Mutating a minibinder against an SCP-like extracellular protein

The target was an SCP-like extracellular protein from Flavobacteriaceae.

Target sequence: MLKKLTYVLLVLITSIVFSCSKDNLEDEINLMSNAELENNLFIQVNSHRESLGLQPLKTSTIAKKYATSHSEYMANTKDLSHANFEERAKAIANETGANYIAENIASSYTSAQETLQSWLQSEGHKANLEGDYTHTGISVMHKQNGDYYYTQLFYK

Starting binder: MTKEEAVKQLKKALEFILEQEELGNKVGIPVVVYDEDGNEVDVSLEELLEEEFEQEYDEDKDEPYYKSKDGKYKVYPHNSAKPPDEDK

Here is the predicted structure of the unmutated complex.
């Protein structure tokens, strides 16, 4: 009787913890960052800027935080858009004092080189990449087996 | 996001850019505007904000865009840098 009660209690506890942890873990597991793509894109963006005689961008944990929140939004919803950009820009301005803020987004590319080349073929994205900014943050997020979503924020 | 909410988000973004320009700030998100003939045009934010938009879908580009109800403008507010379809 005690062994049966212990087994039933362990199964119930495991089921509750597994269910709650599984739901929370599935949310966290379903959203993954890709630090290799983030770092490669940062290096290639700065290599491009330096080739034009522009100052390289410095990394910003503040811009990275907001780029991550937006890449998470896009990966969760499959909404490739600048939705809520006003809120991100105001938050960066409030935390850094920045007056100049820009954002580039992309989806589905699996290499930093392809993403950069696609942005450079778009005048609006190219203007941001070559703009008079000092700091940047890049985030690449995806669901397991999902497309990659890129956000790069720039500020001065 | 519904089509109506997407139009509200476009309008919010354009209003925010205009407000920041009036404060002497600069905000950069890529926005491309075409006229009814498909030519890229340089249109003021004030003029765009006077328009009523509806969201439409561009099947060839596989992306949404915003068409003014009077037909004067099409706005592509991202870019959505995505790979082209493999079957092309």
């Amino acid at each position: 009787m005690l062994k049966k009660l212990t087994y039933v209690l362990l199964v119930l506890i495991t089921s509750i913890v597994f269910s709650c942890s599984k739901d929370n873990l599935e949310d966290e597991i379903n959203l993954m960052s890709n630090a290799e793509l983030e770092n490669n894109l940062f290096i290639q963006v700065n290599s491009h800027r330096e080739s034009l005689g522009l100052q390289p961008l410095k990394t910003s944990t503040i811009a990275k935080k907001y780029a991550t929140s937006h890449s998470e939004y896009m990966a969760n919803t499959k909404d490739l858009s600048h939705a809520n950009f006003e809120e991100r820009a105001k938050a960066i301005a409030n935390e850094t004092g920045a007056n100049y803020i820009a954002e580039n987004i992309a989806s589905s590319y699996t290499s930093a080189q392809e993403t950069l080349q696609s942005w450079l073929q778009s005048e609006g994205h190219k203007a941001n990449l070559e703009g008079d900014y000092t700091h940047t943050g890049i985030s690449v997020m995806h669901k397991q087996n999902g497309d990659y979503y890129y956000t790069q924020l720039f500020y001065k | 996001m519904t089509k109506e909410e997407a139009v509200k988000q476009l309008k919010k973004a354009l209003e925010f850019i205009l407000e920041q320009e009036e404060l002497g700030n600069k905000v950069g998100i890529p926005v491309v505007v075409y006229d009814e003939d498909g030519n890229e045009v340089d249109v003021s934010l004030e003029e765009l904000l006077e328009e009523e938009f509806e969201q439409e879908y561009d099947e060839d580009k596989d992306e949404p865009y915003y068409k003014s109800k009077d037909g004067k403008y099409k706005v592509y507010p991202h870019n959505s840098a995505k790979p082209p379809d493999e079957d092309k």

All structures and binding effects here were computed predictions, and experiments might show something different.

The first mutant was F16R. In the binder's first helix, Phe16 lay against target Phe85, Glu86, Ala89 and Lys90. The way I saw it, this was a predicted loss for binding. The variant could not be placed reliably, perhaps because a charged arginine suited this partly hydrophobic patch poorly.

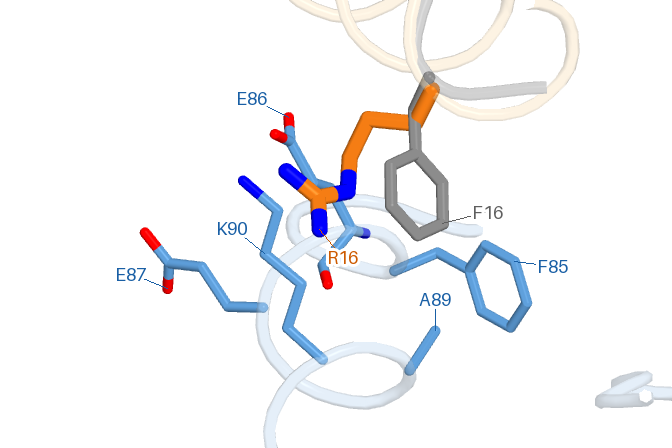
F16R overlaid on the earlier pose, with the old side chain gray, the new one orange, and target Phe85, Glu86, Ala89 and Lys90 blue. These views use one predicted model apiece and draw its polar contacts as dashes; some don't hold up in repeat predictions, and the text doesn't count them.

F16Y added a hydroxyl to that same ring. This variant was predicted to associate more readily than the starting design, and became the running best. The binder shifted, Tyr16 met target Glu86 and Lys90, and binder His78 reached target Leu80. The site apparently liked an aromatic ring, with the hydroxyl perhaps suiting its charged rim.

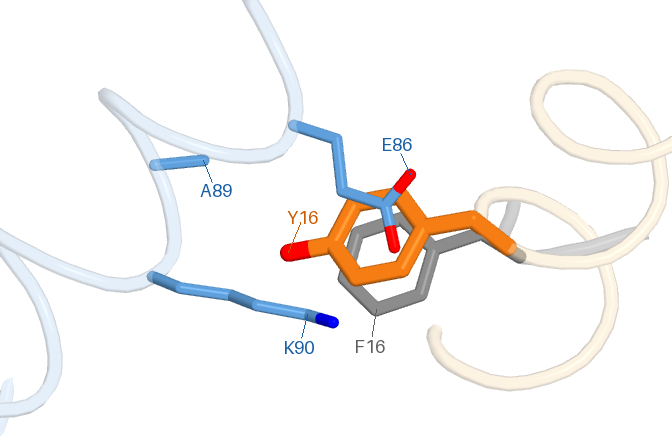
F16Y by target Glu86, Ala89 and Lys90, with the old binder overlaid on the new pose.

Next came G28A+H78E. Gly28, in the binder's first strand, paired with the backbone of target Ile101 and Glu103 and hydrogen-bonded to Asn128; His78 touched target Leu80 and Ile105. The predicted binding outlook was strongly positive, and both mutations were kept. In a shifted pose, Ala28 retained the pairing but lost Asn128, Glu78 only grazed the target, and binder Gln9 reached target Ala83. These contacts did not explain so large a gain.

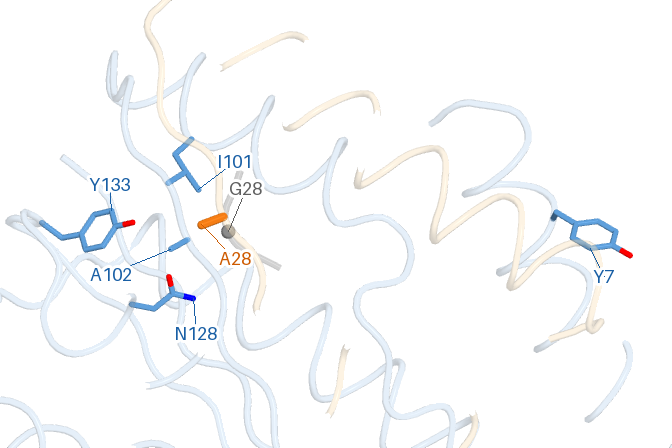
G28A near target Ile101, Ala102 and Asn128.

V27L+A28G+I29F changed the paired Ala28 and its neighbors, Val27 on target Phe85 and Ile29 on target His82 and Phe85. I read the prediction as a large loss for binding. No dependable pose emerged. Since glycine had fitted before, I suspected the bulkier neighbors of crowding Phe85.

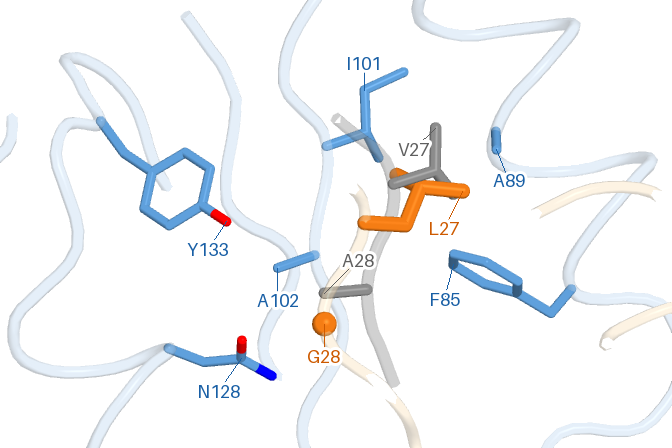
A28G and V27L overlaid on the earlier pose, near target Phe85 and Ile101.

In A13L+A28G+A81S, Ala13 had lacked a steady partner, Ala28 had paired with the target strand, and Ala81 had brushed target Leu80, Ser107 and Tyr109. The modelled variant associated more readily and became the running best. Leu13 reached target Phe85, Gly28 regained Asn128, and Ser81 hydrogen-bonded to Ser107, while binder Gln9 and Lys12 bonded to target Asn84. Any of the three mutations could have helped.

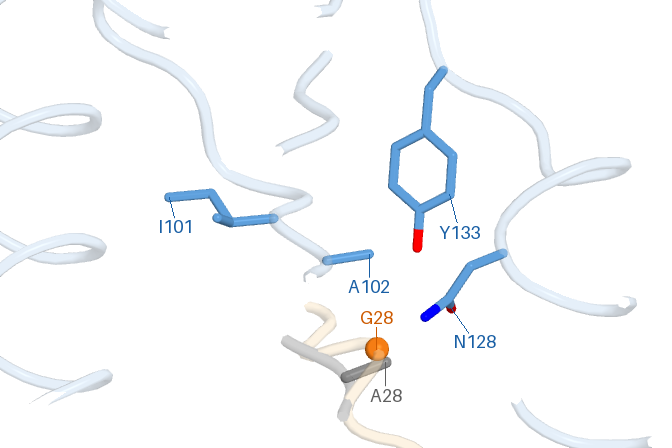
A28G near target Ile101, Ala102 and Asn128.

M1Y+P30Y replaced Met1, which only skimmed the target, and Pro30, which rested on target Gly124 and His125. The binding outlook was likely negative in the model. The pose moved, Tyr1 met target Ala83, and Tyr30 traded His125 for target Ala127. Compact, rigid proline may have fitted that loop better.

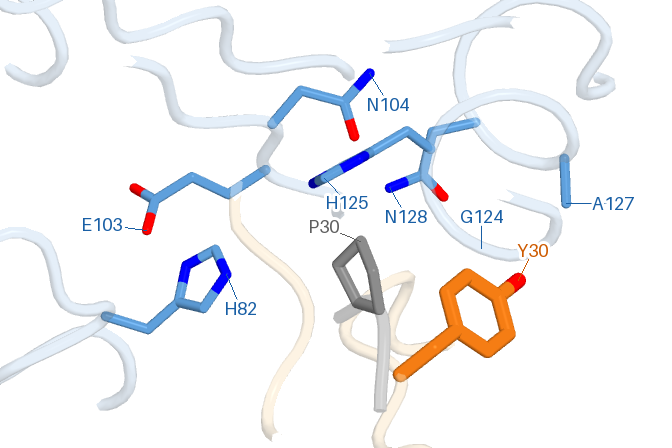
P30Y near target Gly124, His125 and Ala127.

Then came N25S+K82V. Asn25 touched target Asn99, while Lys82 paired with the backbone of target Ser107, lay along Ser108 and Tyr109, and formed a salt bridge with Glu114. To my eye, this was a large predicted loss. Both replacements made only glancing contact, and binder Ser81 lost its bond to Ser107. Short, uncharged valine could not replace the salt bridge, which probably contributed.

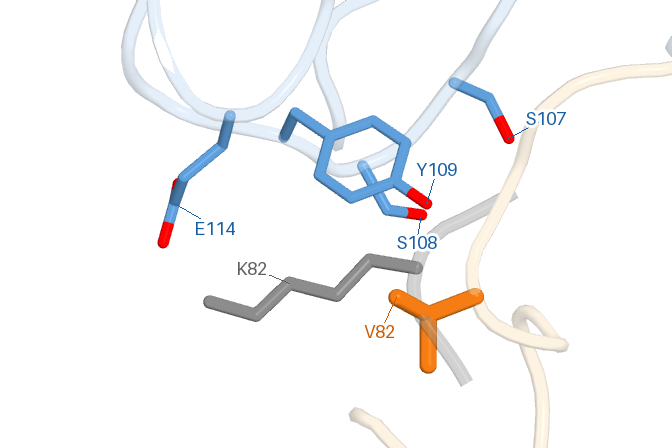
K82V near target Ser107, Ser108, Tyr109 and Glu114.

K12H+S81D altered Lys12, which bonded to target Asn84 and formed a salt bridge with Glu86, and Ser81, which bonded to target Ser107. The variant was expected to associate less readily than the running best. Those links disappeared, along with hydrogen bonds from binder Glu78. Histidine presumably lacked lysine's reach and charge, and aspartate could not donate a hydrogen bond like serine's hydroxyl.

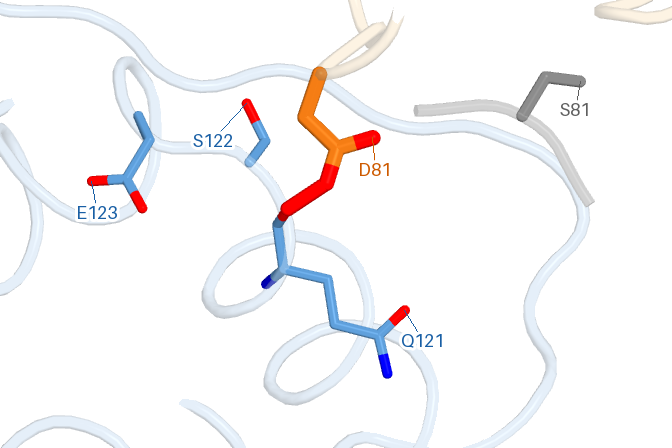
S81D by target Gln121, Ser122 and Glu123, with the old binder overlaid on the new pose.

L13R+S81D+K82G changed Leu13 on target Phe85, Ser81 on target Ser107, and Lys82 with its bridge to target Glu114. The computed outlook for binding was strongly negative. The binder shifted, bringing Arg13 to target His82 and Asp81 to target Leu80, while Gly82 kept only its backbone pairing. Giving up hydrophobic and charged contacts together was probably costly.

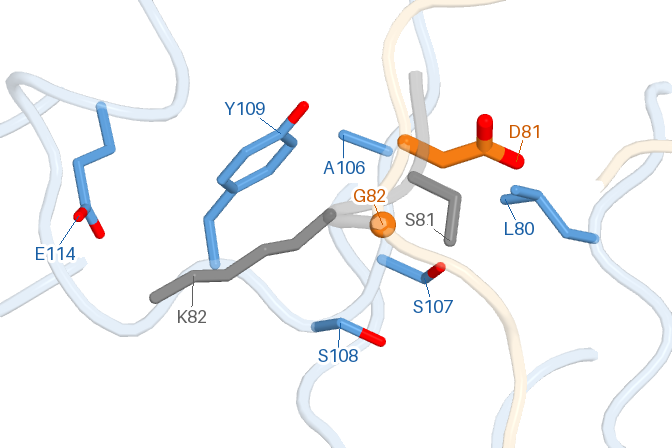
K82G and S81D near target Leu80, Ser107, Tyr109 and Glu114.

D70S changed a binder loop residue with no lasting target contact. As I saw it, this was a predicted non-event for binding, and it was not kept. Ser70 found no partner either, which likely explained the indifference.

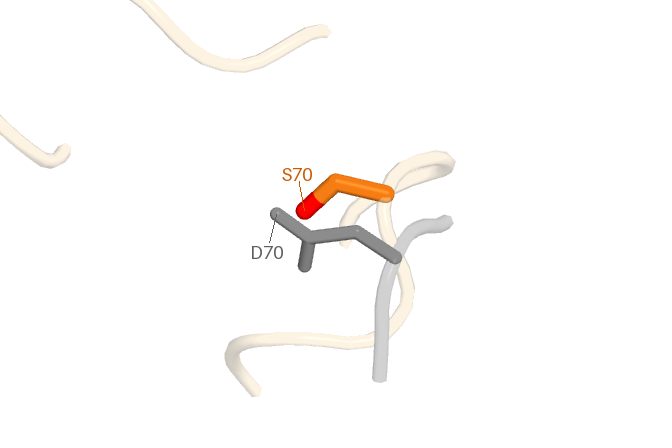
D70S, with no target residue close enough to draw.

M1H+V27F replaced the loosely touching Met1 and the Val27 that sat on target Phe85. This variant was predicted to associate far less readily than the running best. Yet His1 bonded to target Tyr73, and Phe27 spread across target Phe85, Ala89 and Ile101. Binder Tyr16 lost Phe85 and binder Gln9 lost target Ala83, so the new ring may have gained its contacts at the helix's expense.

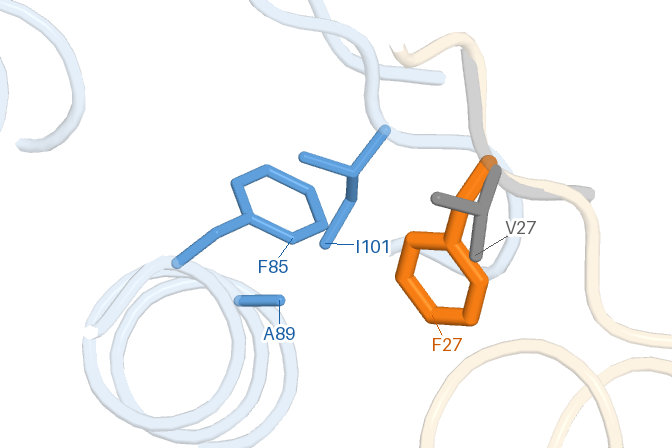
V27F near target Phe85, Ala89 and Ile101.

In Y16A+I29M, Tyr16 had covered target Phe85, Glu86, Ala89 and Lys90, and Ile29 had leaned on target His82 and Phe85. The predicted binding outlook was very poor. There was no trustworthy pose to inspect, but removing the ring, as in F16R, was a plausible cause; methionine might also have contributed.

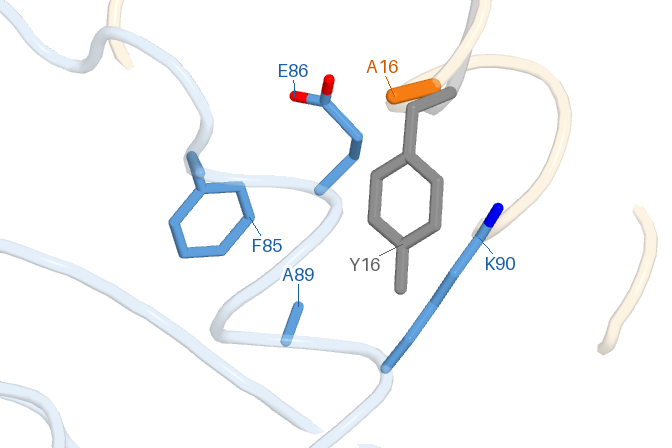
Y16A overlaid on the earlier pose, near target Phe85, Glu86, Ala89 and Lys90.

L13A+E78D shortened Leu13, on target Phe85, and Glu78, which by then hydrogen-bonded to target Ser122, Gly124 and His125. I took the prediction as a heavy loss for binding. Ala13 lost contact, Asp78 settled against target His82, Ile105 and His125, and binder Gln9 and Lys12 gave up contacts. New bonds from binder Ser80 and Ser81 apparently could not compensate for a loosened helix.

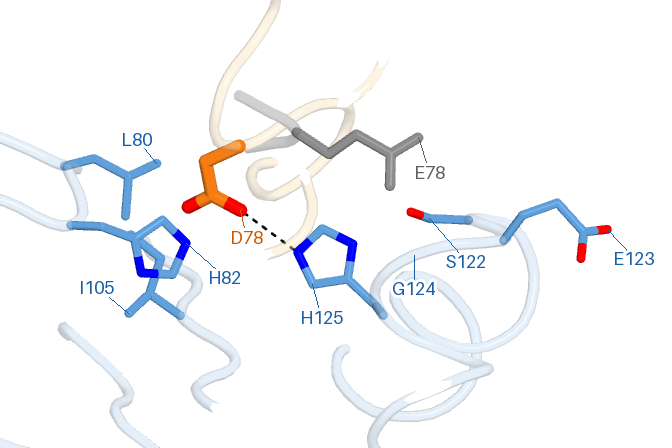
E78D near target His82, Ile105, Ser122 and His125.

I17L+P77F changed a helix residue and a loop residue, neither in steady contact with the target. The variant associated more readily in the model and became the running best. Leu17 still had no partner, Phe77 merely brushed target His82 and His125, and binder Leu13 and Glu78 lost contacts. The interface offered no clear reason for the gain.

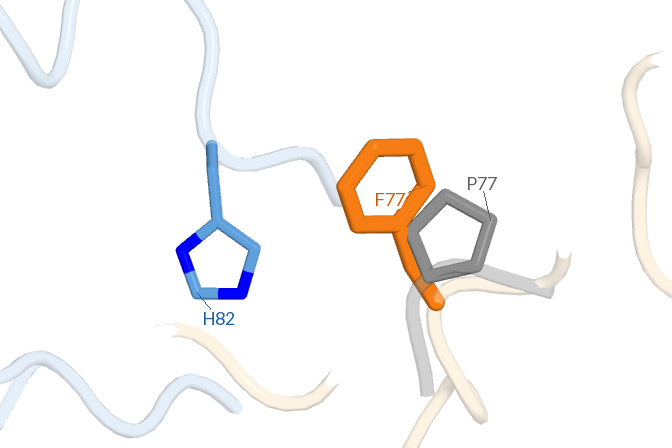
P77F near target His82.

K26A+I29E returned to the strand region, where Lys26 paired with the backbone of target Asn99 and Ile101 and lay on Tyr100, and Ile29 touched target His82 and Phe85. The modelled binding outlook was sharply negative. Ala26 lost Asn99, Glu29 left both former partners, and binder Gln9 and Lys12 lost bonds to target Asn84. A carboxylate probably sat badly against that aromatic surface.

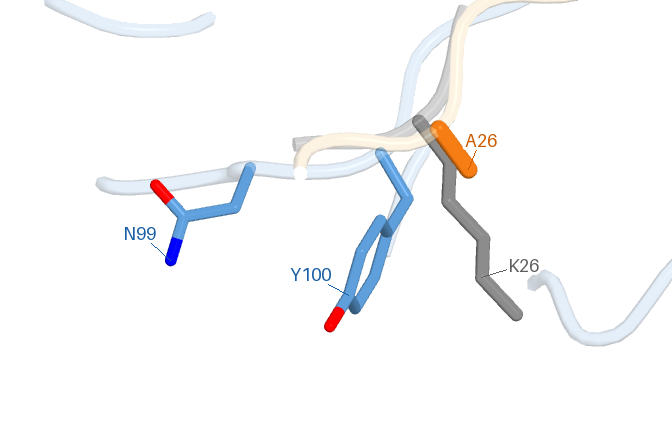
K26A near target Asn99 and Tyr100.

K26Y+E78Q changed that same lysine along with Glu78, which bonded to target Ser122. I saw a predicted non-event for binding, and the running best stayed. Tyr26 preserved the backbone pairing and added target Tyr133, while Gln78 made only faint contact. The mutations may have been harmless, or may have cancelled each other.

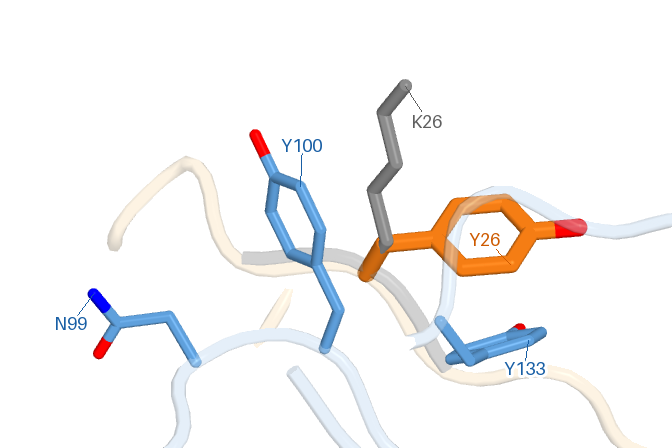
K26Y near target Asn99, Tyr100 and Tyr133.

In L13F+F77Y+E78D, Leu13 had lightly touched target Phe85, Phe77 had skimmed target His82 and His125, and Glu78 had bonded to target Ser122. The variant was predicted to associate less readily than the running best. Both new rings stayed marginal, while Asp78 kept Ser122 and added His125, so the contacts left this loss unexplained.

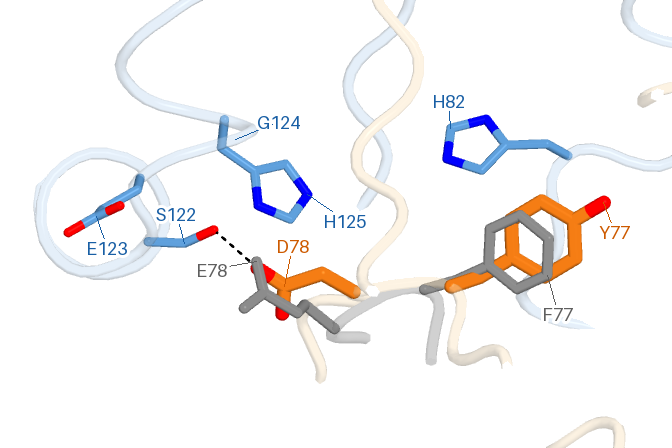
E78D and F77Y near target His82, Ser122 and His125.

P30F+S81F put rings in place of Pro30, on target Gly124 and His125, and Ser81, bonded to target Ser107 and Tyr109. The computed binding outlook was deeply negative. The complex could not be modelled with confidence, and I suspected too much bulk at one or both sites.

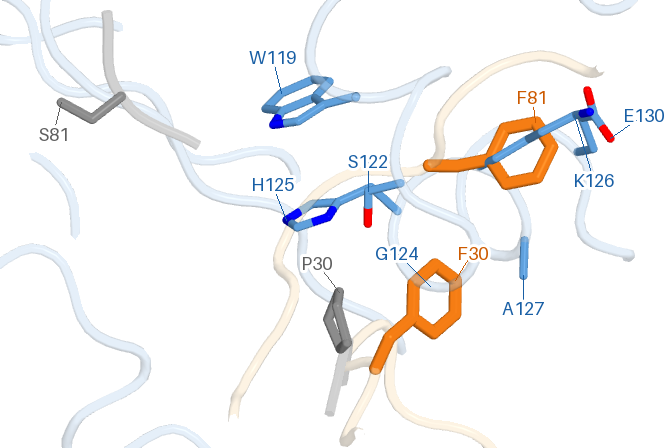
S81F and P30F overlaid on the earlier pose, near target Trp119, Gly124 and His125.

The overall best was therefore the design reached with I17L+P77F, predicted to bind far better than the start. It carried A13L+F16Y+I17L+P77F+H78E+A81S, with Gly28 restored.

Final binder: MTKEEAVKQLKKLLEYLLEQEELGNKVGIPVVVYDEDGNEVDVSLEELLEEEFEQEYDEDKDEPYYKSKDGKYKVYFENSSKPPDEDK

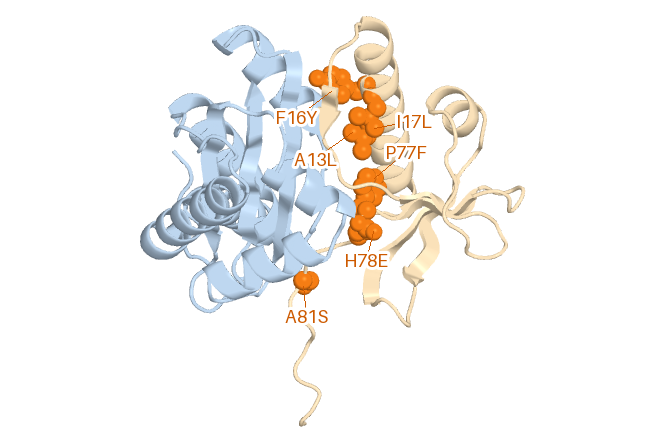
The final complex, with the target pale blue, the binder pale orange, and side chains that differ from the start as orange spheres.

So what did this target want? The predictions favored a binder strand whose backbone, at Lys26 and Gly28, paired with target Asn99, Ile101 and Glu103. Tyrosine at 26 and alanine at 28 also preserved that pairing. Around target Phe85, they favored an aromatic at binder position 16, preferably tyrosine, beside the modest aliphatic side chains of Leu13, Val27 and Ile29, with Pro30 resting on target Gly124 and His125.

Around that core, they favored polar partners: binder Gln9 for target Asn84, binder Lys12 and Lys82 for target Glu86 and Glu114, and small binder serines at 80 and 81 beside target Ser107. Glutamate, or possibly glutamine, suited binder position 78, whereas both mutants carrying aspartate there fared worse.

The predictions argued against losing the ring at binder position 16, adding bulk at 27, 29, 30 or 81, putting charge at 13, 29 or 81, and removing either salt-bridging lysine. Most of those mutations came in combinations, so their individual costs remained inferences.